Biochemist: The target is Protein S100-G-like from Acipenseroidei: MSGLQPLEKNLLEIIALFNRYAKKEGHTKTLSKREASELISKELPNFMGKCDPKNVPDLDGDGEMTFEEFTVMILTVANAFNEMINSY

The starting design is a 92-residue minibinder: NIEDKIFKLLIKVFVQFAKILFRPSEEELEKLIKAAEEYFEENFDKLMKELDELKKKGMDLEEILEVLAQFLPELFEVALDYFNDGLGKKKN

Structure prediction before any mutation:
């Protein structure tokens, strides 16, 4: 851990974060809806405000989120914010 | 123009988070996007005024992101109201 550069540390944190939540139930390599809701609520509370995962409708979808889908979502959000800052 | 660009980018951010939280069908997502567009149309002047005030003060990146992010919670309340009103109270 000593000697990691900030970008390397950030990448490892994204990986660790996803896997920590994905291991809680069901398939250990993907996020269920409940796991994804919990991750977003606990790790991005300033974006979600008072959105409680327990209040999100329990839609019985089979849509598990892969790590690839998770990274695409995160980077899409980051790119959108970066474009907004550079535009304004 | 800059206002249209910011409007579209805020919708894009909302869409990504809504997909994670609600895992909506394509039809549900279209309705959520329309509701978010209406919310932003009604509140866009307030957002731009806050951004202009921060820009005049020379605020940094984190402050700008905080202003942009404060509107996301309101959008998720709109989304929750949509599901609570349109889908009833609970699944089977």
């Amino acid at each position: 851990m000593s000697g990691l550069q900030p970008l390397e540390k950030n990448l490892l944190e994204i990986i660790a974060l996803f896997n920590r939540y994905a291991k809680k139930e069901g398939h250990t390599k993907t996020l269920s809806k409940r796991e994804a809701s919990e991750l977003i609520s606990k790790e991005l509370p300033n974006f979600m405000g008072k959105c409680d995962p327990k209040n999100v409708p329990d839609l019985d979808g089979d849509g598990e989120m892969t790590f690839e889908e998770f990274t695409v979502m995160i980077l899409t959000v980051a790119n959108a914010f970066n474009e907004m800052i550079n535009s304004y | 123009n800059i206002e249209d660009k910011i409007f579209k980018l805020l919708i894009k951010v909302f869409v990504q988070f809504a997909k994670i939280l609600f895992r909506p069908s394509e039809e549900e997502l279209e309705k959520l996007i329309k509701a978010a567009e209406e919310y932003f149309e009604e509140n866009f002047d307030k957002l731009m005024k806050e951004l202009d005030e921060l820009k005049k003060k020379g605020m940094d990146l984190e402050e700008i992101l905080e202003v942009l992010a404060q509107f996301l919670p309101e959008l998720f309340e709109v989304a929750l109201d949509y599901f609570n009103d349109g889908l009833g109270k609970k699944k089977n």

Where do they meet?

Structural biologist: Along a largely hydrophobic surface. Binder helix 1 runs across the target's Met84, Val77 and Ile40, helix 2 meets its Tyr88, and helix 3 covers its Phe81, Phe47 and Met48. All structures here are computed, and each edit's effect is inferred from a model's assessment of the interface, without measurement.

Biochemist: What happens with K12E/R23H/A69L/P73L?

Structural biologist: The set is predicted to be strongly deleterious. In the starting design, our baseline, binder Ala69 and Pro73 sit against target Phe47, so leucines might crowd it. Binder Lys12 and Arg23 touch target Thr76 and Lys33. The variant cannot be placed reliably, leaving its contacts unknown.

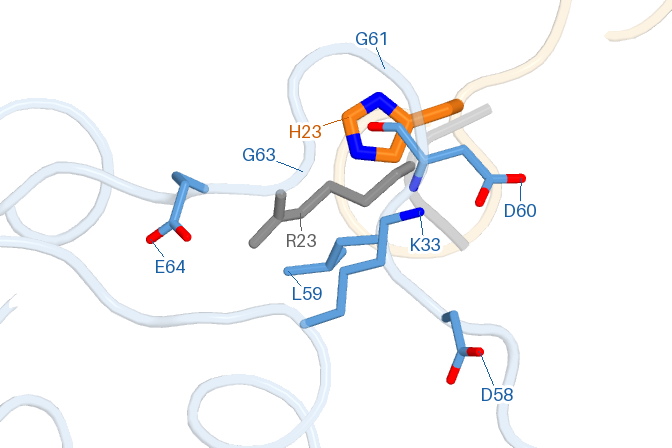
R23H near target Lys33 and Gly63, with the old side chain gray, the new one orange and target residues blue. The close-ups each come from a single predicted structure, whose polar contacts are dashed; the text counts only contacts that most of the models share.

Biochemist: And R23Q/L51Y/L68F/P73M?

Structural biologist: Far inferior by the score, with no dependable arrangement of the complex. Binder Leu51 normally meets target Tyr88, and binder Leu68 lies against target Phe81 and Met84. Rigid aromatic rings may fit those spaces poorly.

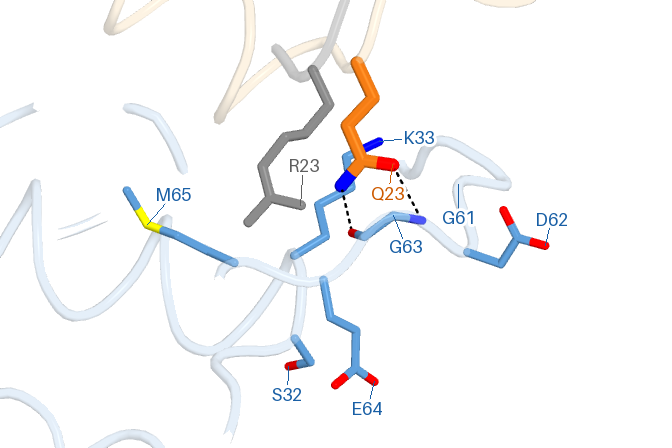
R23Q beside target Lys33, Gly63 and Met65.

Biochemist: How does I6V/D52E/F76L/L80G fare?

Structural biologist: It is predicted to be highly deleterious, and its placement is uncertain. In the baseline, binder Ile6 touches target Tyr88, binder Asp52 hydrogen-bonds to it, and binder Phe76 covers target Met48. Smaller hydrophobic side chains could loosen the packing, while glycine could destabilize helix 3.

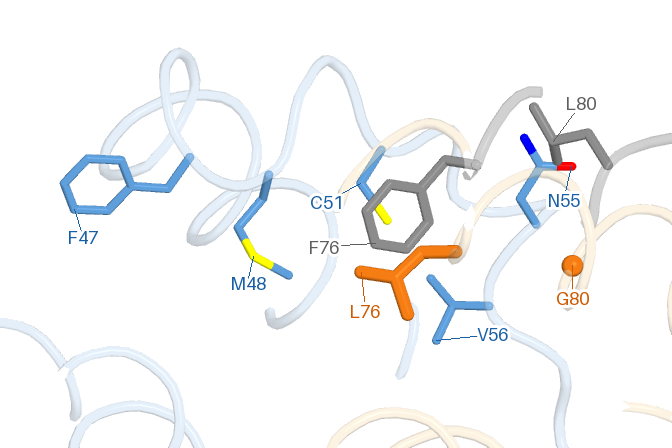
F76L/L80G with target Met48, Cys51 and Val56.

Biochemist: What about Q16D/D52R/L61K?

Structural biologist: That round is inferior by the score. Binder Gln16 lies on target Thr76 and Val77, and binder Leu61 on target Ile85, where burying charges could be costly. The binder's Asp52 side-chain hydrogen bond is also at risk, though the new geometry is unresolved.

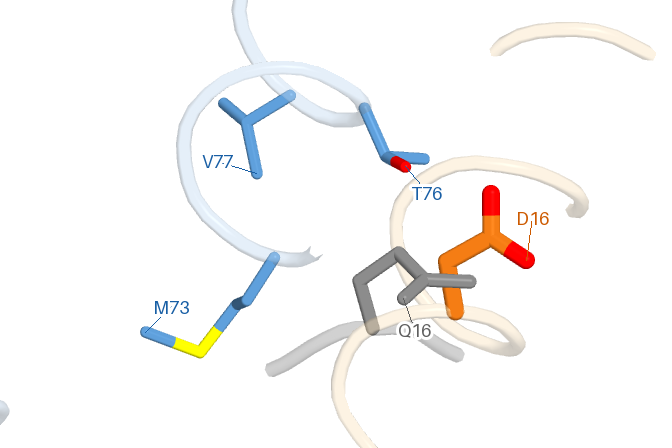
Q16D facing target Met73, Thr76 and Val77.

Biochemist: What comes of L21Y/F22W?

Structural biologist: The pair is predicted to be strongly deleterious and yields no trustworthy complex. Binder Leu21 fits against target Ser37 and Ile40, and binder Phe22 against target Val56 and Pro57. Enlarging both may overfill this end of the site.

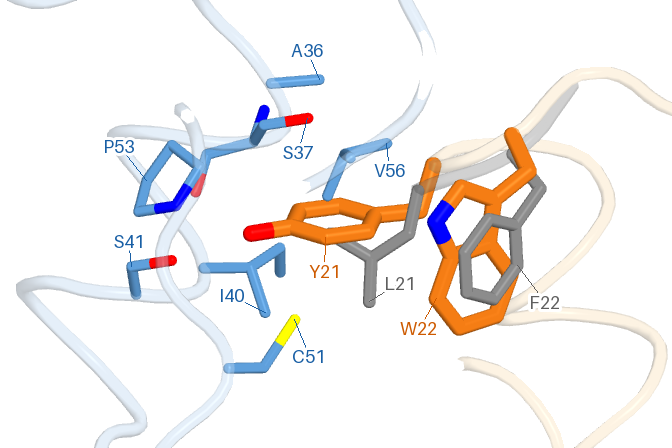
L21Y/F22W laid onto the baseline's pose, near target Ser37, Ile40 and Val56.

Biochemist: And I2V/L9V/R23A/L68M?

Structural biologist: It is predicted to be neutral, so the baseline stays. Binder Ala23 gives up arginine's contact with target Lys33 and its hydrogen bond to the target's Gly63 backbone. Binder Val9 loses target Glu83, which forms a salt bridge with binder Lys12. Binder Met68 trades target Phe81 for Tyr88. Either the lost contacts matter little or the gains offset them.

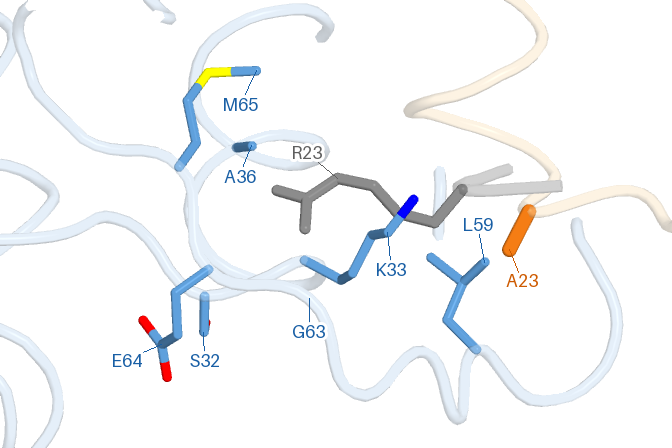
R23A near target Lys33, Leu59 and Gly63.

Biochemist: What does L9K/L87D do?

Structural biologist: By the score it is far inferior, and its position on the target is unclear. Binder Leu9 rests on target Ala80, Glu83 and Met84, where lysine's charge might be partly buried. Binder Leu87 only grazes target Leu59, but aspartate there could be repelled by that acidic target loop.

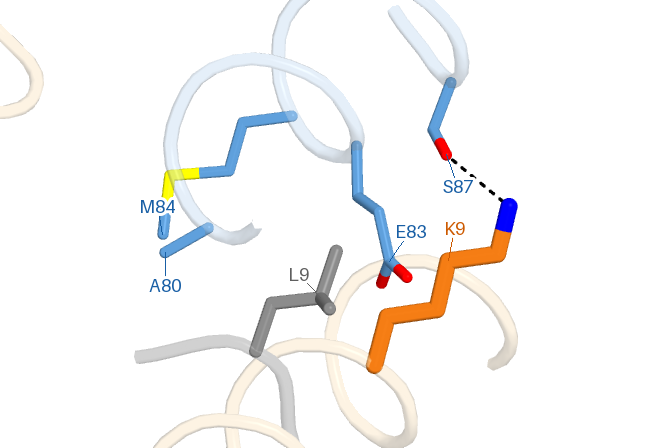
L9K beside target Ala80, Glu83 and Met84.

Biochemist: How about L21N/L51M?

Structural biologist: This pair is predicted to be deleterious. No reliable contacts emerge, but polar asparagine seems a poor replacement for binder Leu21 against target Ile40. The methionine, at a position facing target Tyr88, could also contribute.

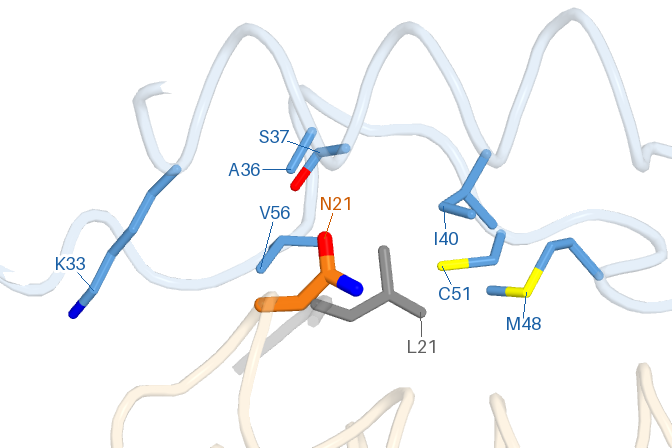
L21N superimposed on the baseline's pose, with target Ser37, Ile40 and Met48.

Biochemist: And I2M/L9V/I64Y/F83M?

Structural biologist: Inferior by the score, without a settled placement. L9V also appears in the neutral round, which tentatively points to the other edits. Tyrosine adds bulk where binder Ile64 skims target Ile85, and F83M removes a ring from target Pro57.

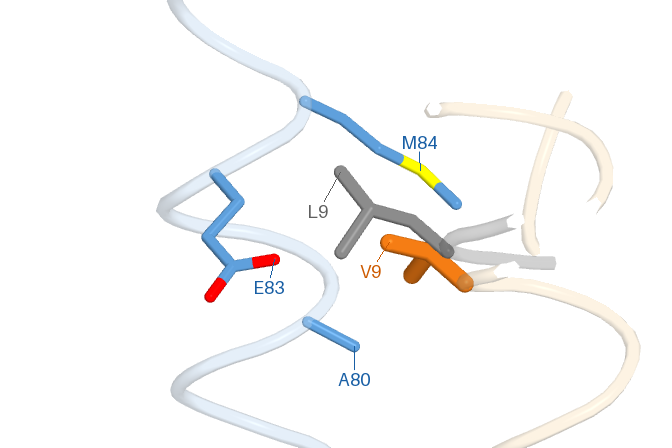
L9V with target Ala80, Glu83 and Met84.

Biochemist: What follows from P73S/F76K/L80F/F83R?

Structural biologist: The combination is predicted to be severely deleterious. Binder Phe76 and Phe83 cover target Met48 and Pro57, nonpolar partners that offer nothing to compensate a charge. That explanation is an inference, since the variant has no credible docked structure.

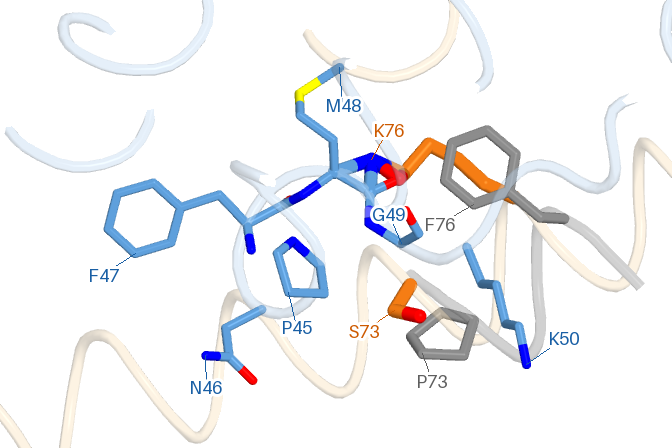
P73S/F76K near target Phe47, Met48 and Lys50.

Biochemist: And V13L/F22D?

Structural biologist: It is far inferior by the score, with its contacts undetermined. Leucine may crowd the spot where binder Val13 meets target Phe81, while aspartate would replace hydrophobic cover on target Val56 and Pro57 with a charge.

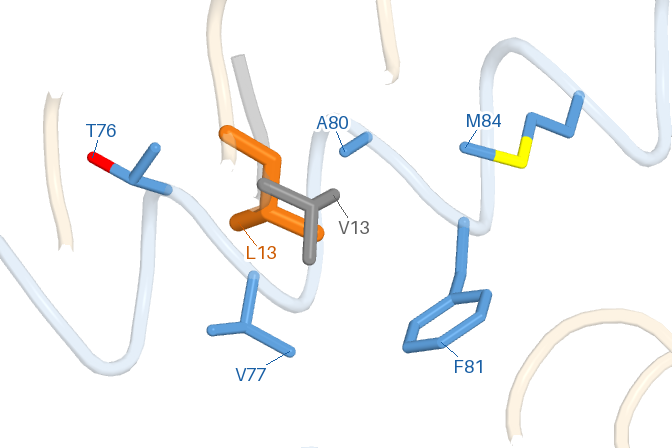
V13L among target Val77, Ala80 and Phe81.

Biochemist: How does I2R/R23S/L65F/L80I compare?

Structural biologist: It is predicted to be beneficial and becomes the baseline. Two glancing contacts become closer packing: binder Arg2 on target Ser87 and Tyr88, and binder Ile80 on target Cys51. Binder Phe65 keeps target Phe81 and exchanges Ile85 for Phe47, plausibly building an aromatic cluster. Binder Ser23 only brushes target Lys33, again suggesting that the old arginine is dispensable. No single edit can take the credit.

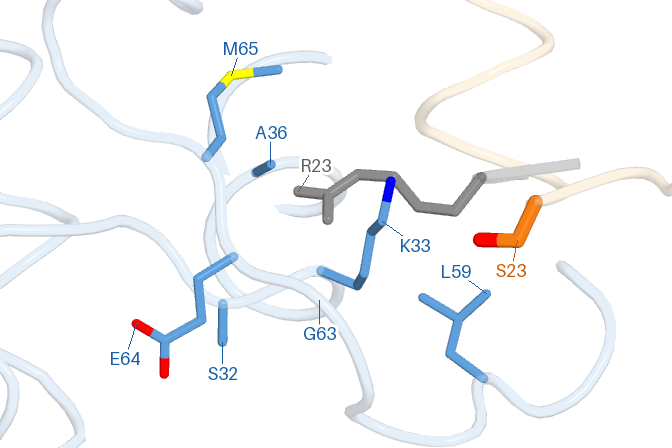
R23S beside target Lys33, Leu59 and Gly63.

Biochemist: From there, what about L9I/F22Y/L51M/L68Y?

Structural biologist: That is far inferior by the score. Binder Ile9 and Tyr68 keep their predecessors' partners, but binder Tyr22 loses target Val56, and binder Met51 lacks the baseline's backbone hydrogen bond to target Tyr88. Binder Val13 also comes off target Val77 and Phe81, perhaps because the tyrosine at binder position 68 disturbs the central packing.

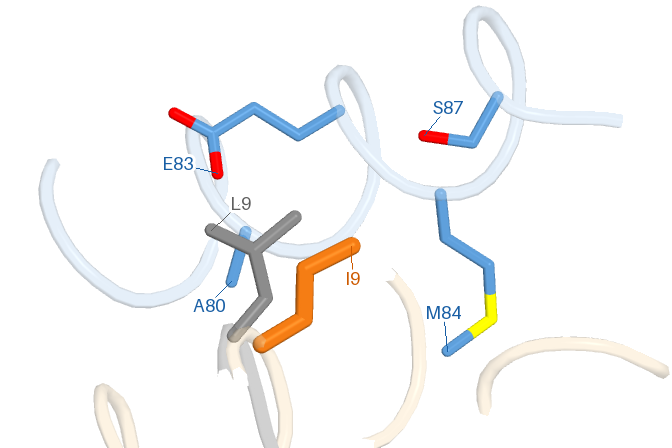
L9I facing target Ala80, Glu83 and Met84.

Biochemist: And L9G/F83Y?

Structural biologist: Superior by the score, so both edits carry forward. Binder Tyr83 rests on target Pro57, where the baseline's phenylalanine has no consistent contact, and binder Lys5 regains target Ser87. Binder Gly9 surrenders most of leucine's packing on target Ala80, Glu83 and Met84. The contacts don't explain why that loss is tolerated.

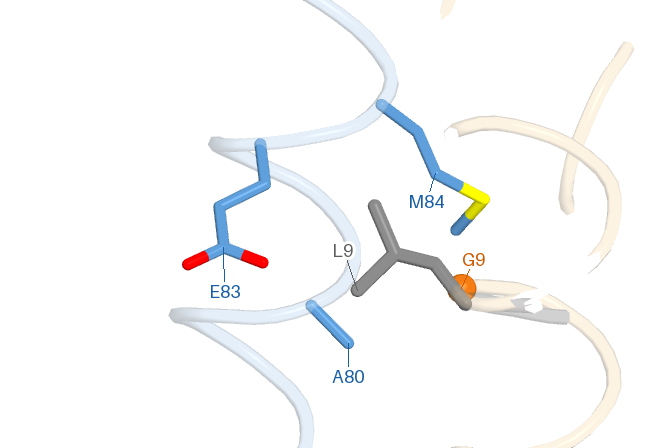
L9G near target Ala80, Glu83 and Met84.

Biochemist: What is the effect of F17G/A69Y/L72V?

Structural biologist: It is predicted to be strongly deleterious. Binder Phe17 reaches into a hydrophobic patch including target Ile40, Leu44, Phe47 and Met73, which glycine leaves unfilled. Binder Val72 loses target Phe81, and binder Pro73 separates from target Phe47 and Met48. Binder Tyr69 adds target Asn46, apparently too little compensation.

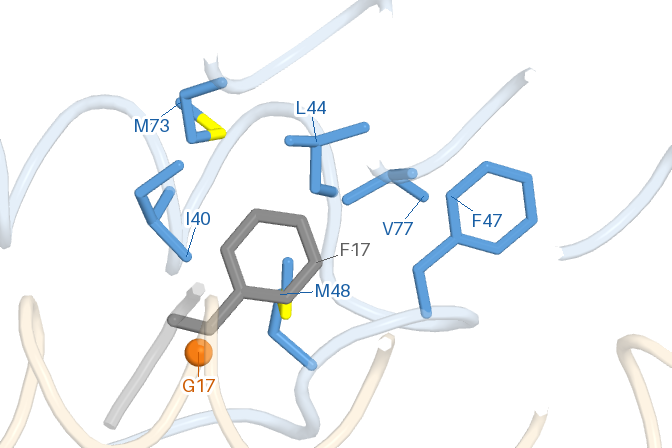
F17G amid target Ile40, Leu44, Phe47 and Met73.

Biochemist: And K5I/F17L/I20V?

Structural biologist: This set is predicted to be beneficial, giving a new baseline. Binder Leu17 still reaches target Leu44, Phe47 and Met73, so a smaller hydrophobic side chain seems sufficient. Binder Val20 retains target Ile40 and Met65. Binder Ile5 stays on target Ser87, whose backbone gains a hydrogen bond from binder Arg2. The trimmed helix may seat better.

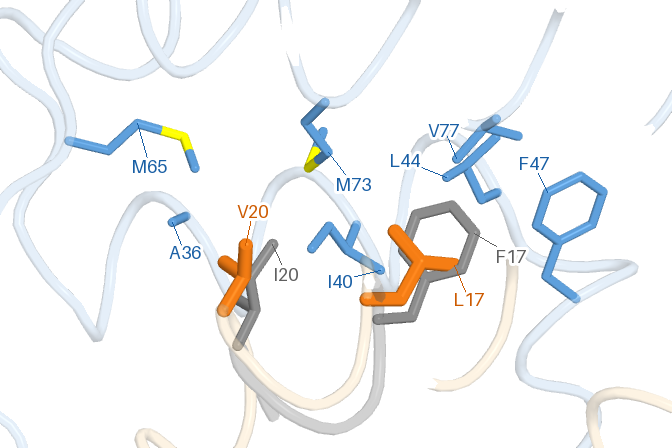
F17L/I20V with target Ile40, Phe47, Met65 and Met73.

Biochemist: How does Q16L/K55W/A69W/P73D do?

Structural biologist: By the score, it is far inferior. Binder Trp69 adds target Leu44 and Val77, and binder Asp73 hydrogen-bonds to the target's Gly49 backbone. However, binder Leu16 loses target Val77, binder Leu17 loses target Leu44, and the salt bridge from binder Lys12 to target Glu83 breaks. Tryptophan may gain its contacts by displacing helix 1.

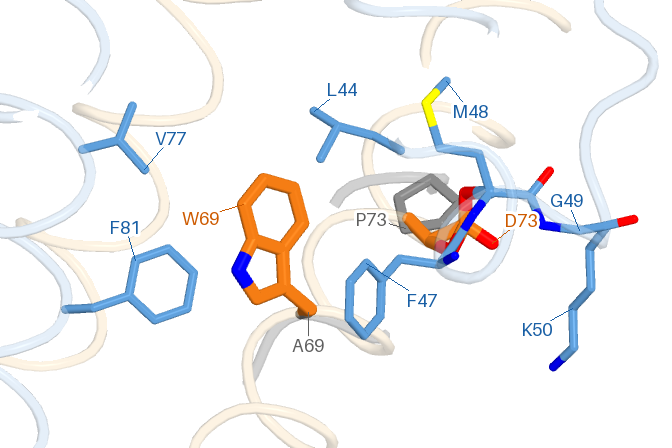
P73D/A69W near target Leu44, Phe47, Gly49 and Phe81.

Biochemist: What about F22L/Q70D/P73S/F76I?

Structural biologist: It is superior by the score and becomes the baseline. Binder Asp70 forms a salt bridge with target Lys50, whereas glutamine has no regular partner. Binder Ser73 keeps proline's contacts and hydrogen-bonds to that lysine's backbone. Binder Ile76 retains target Met48 and Cys51, while binder Leu22 shifts to target Pro57. P73S also belongs to an earlier, severely deleterious set, so its context seems to matter.

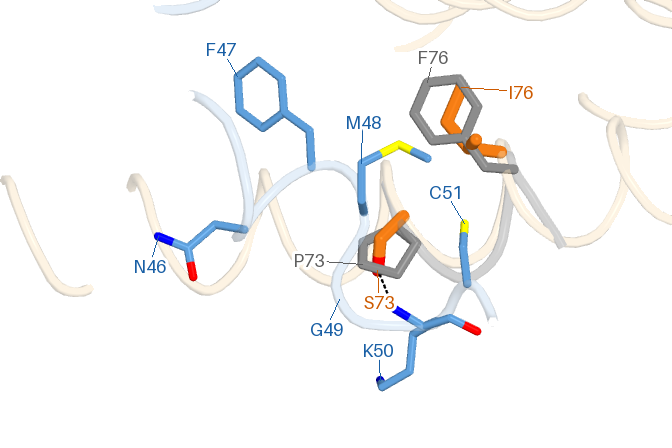
P73S/F76I beside target Met48, Lys50 and Cys51.

Biochemist: Which design is best overall?

Structural biologist: That one, far superior to the start by the score, with a confidently predicted interface. It carries I2R/K5I/L9G/F17L/I20V/F22L/R23S/L65F/Q70D/P73S/F76I/L80I/F83Y.

Its sequence is: NREDIIFKGLIKVFVQLAKVLLSPSEEELEKLIKAAEEYFEENFDKLMKELDELKKKGMDLEEIFEVLADFLSELIEVAIDYYNDGLGKKKN

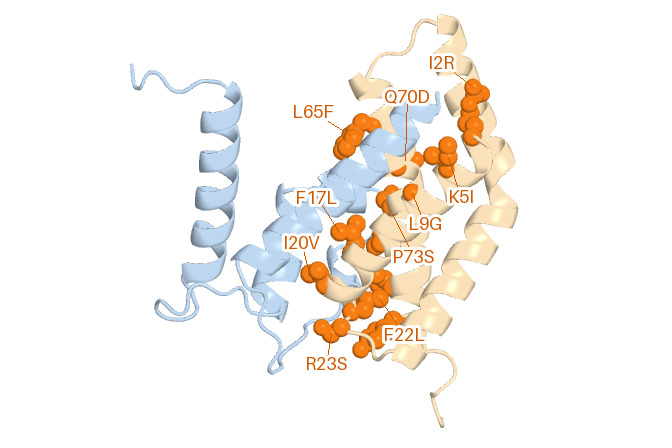
The whole final complex, with the target pale blue, the binder pale orange and side chains that differ from the start as orange spheres.

Biochemist: So what does this target want from a binder?

Structural biologist: The predictions favor a hydrophobic center of well-fitted side chains. Binder Val13, Leu17, Val20 and Leu21 cover the surface around target Ile40, Phe47 and Val77, while binder Phe65, Leu68 and Leu72 gather around target Phe47 and Phe81. Binder Ile76 and Ile80 flank target Cys51, and binder Leu22 and Tyr83 meet target Pro57.

At the rim they favor matched polar groups: binder Arg2 for the target's Ser87 backbone, binder Lys12 for target Glu83, binder Asp52 for target Tyr88, and binder Asp70, Ser73 and Glu74 for target Lys50. Binder positions 9 and 23 can be small.

Because the edits come in groups, the warnings are tentative. The predictions favor avoiding charges at binder positions 22, 61, 76 and 83, glycine at 17 or 80, aromatic rings at 21 or 68, and bulky replacements for the binder's Ala69.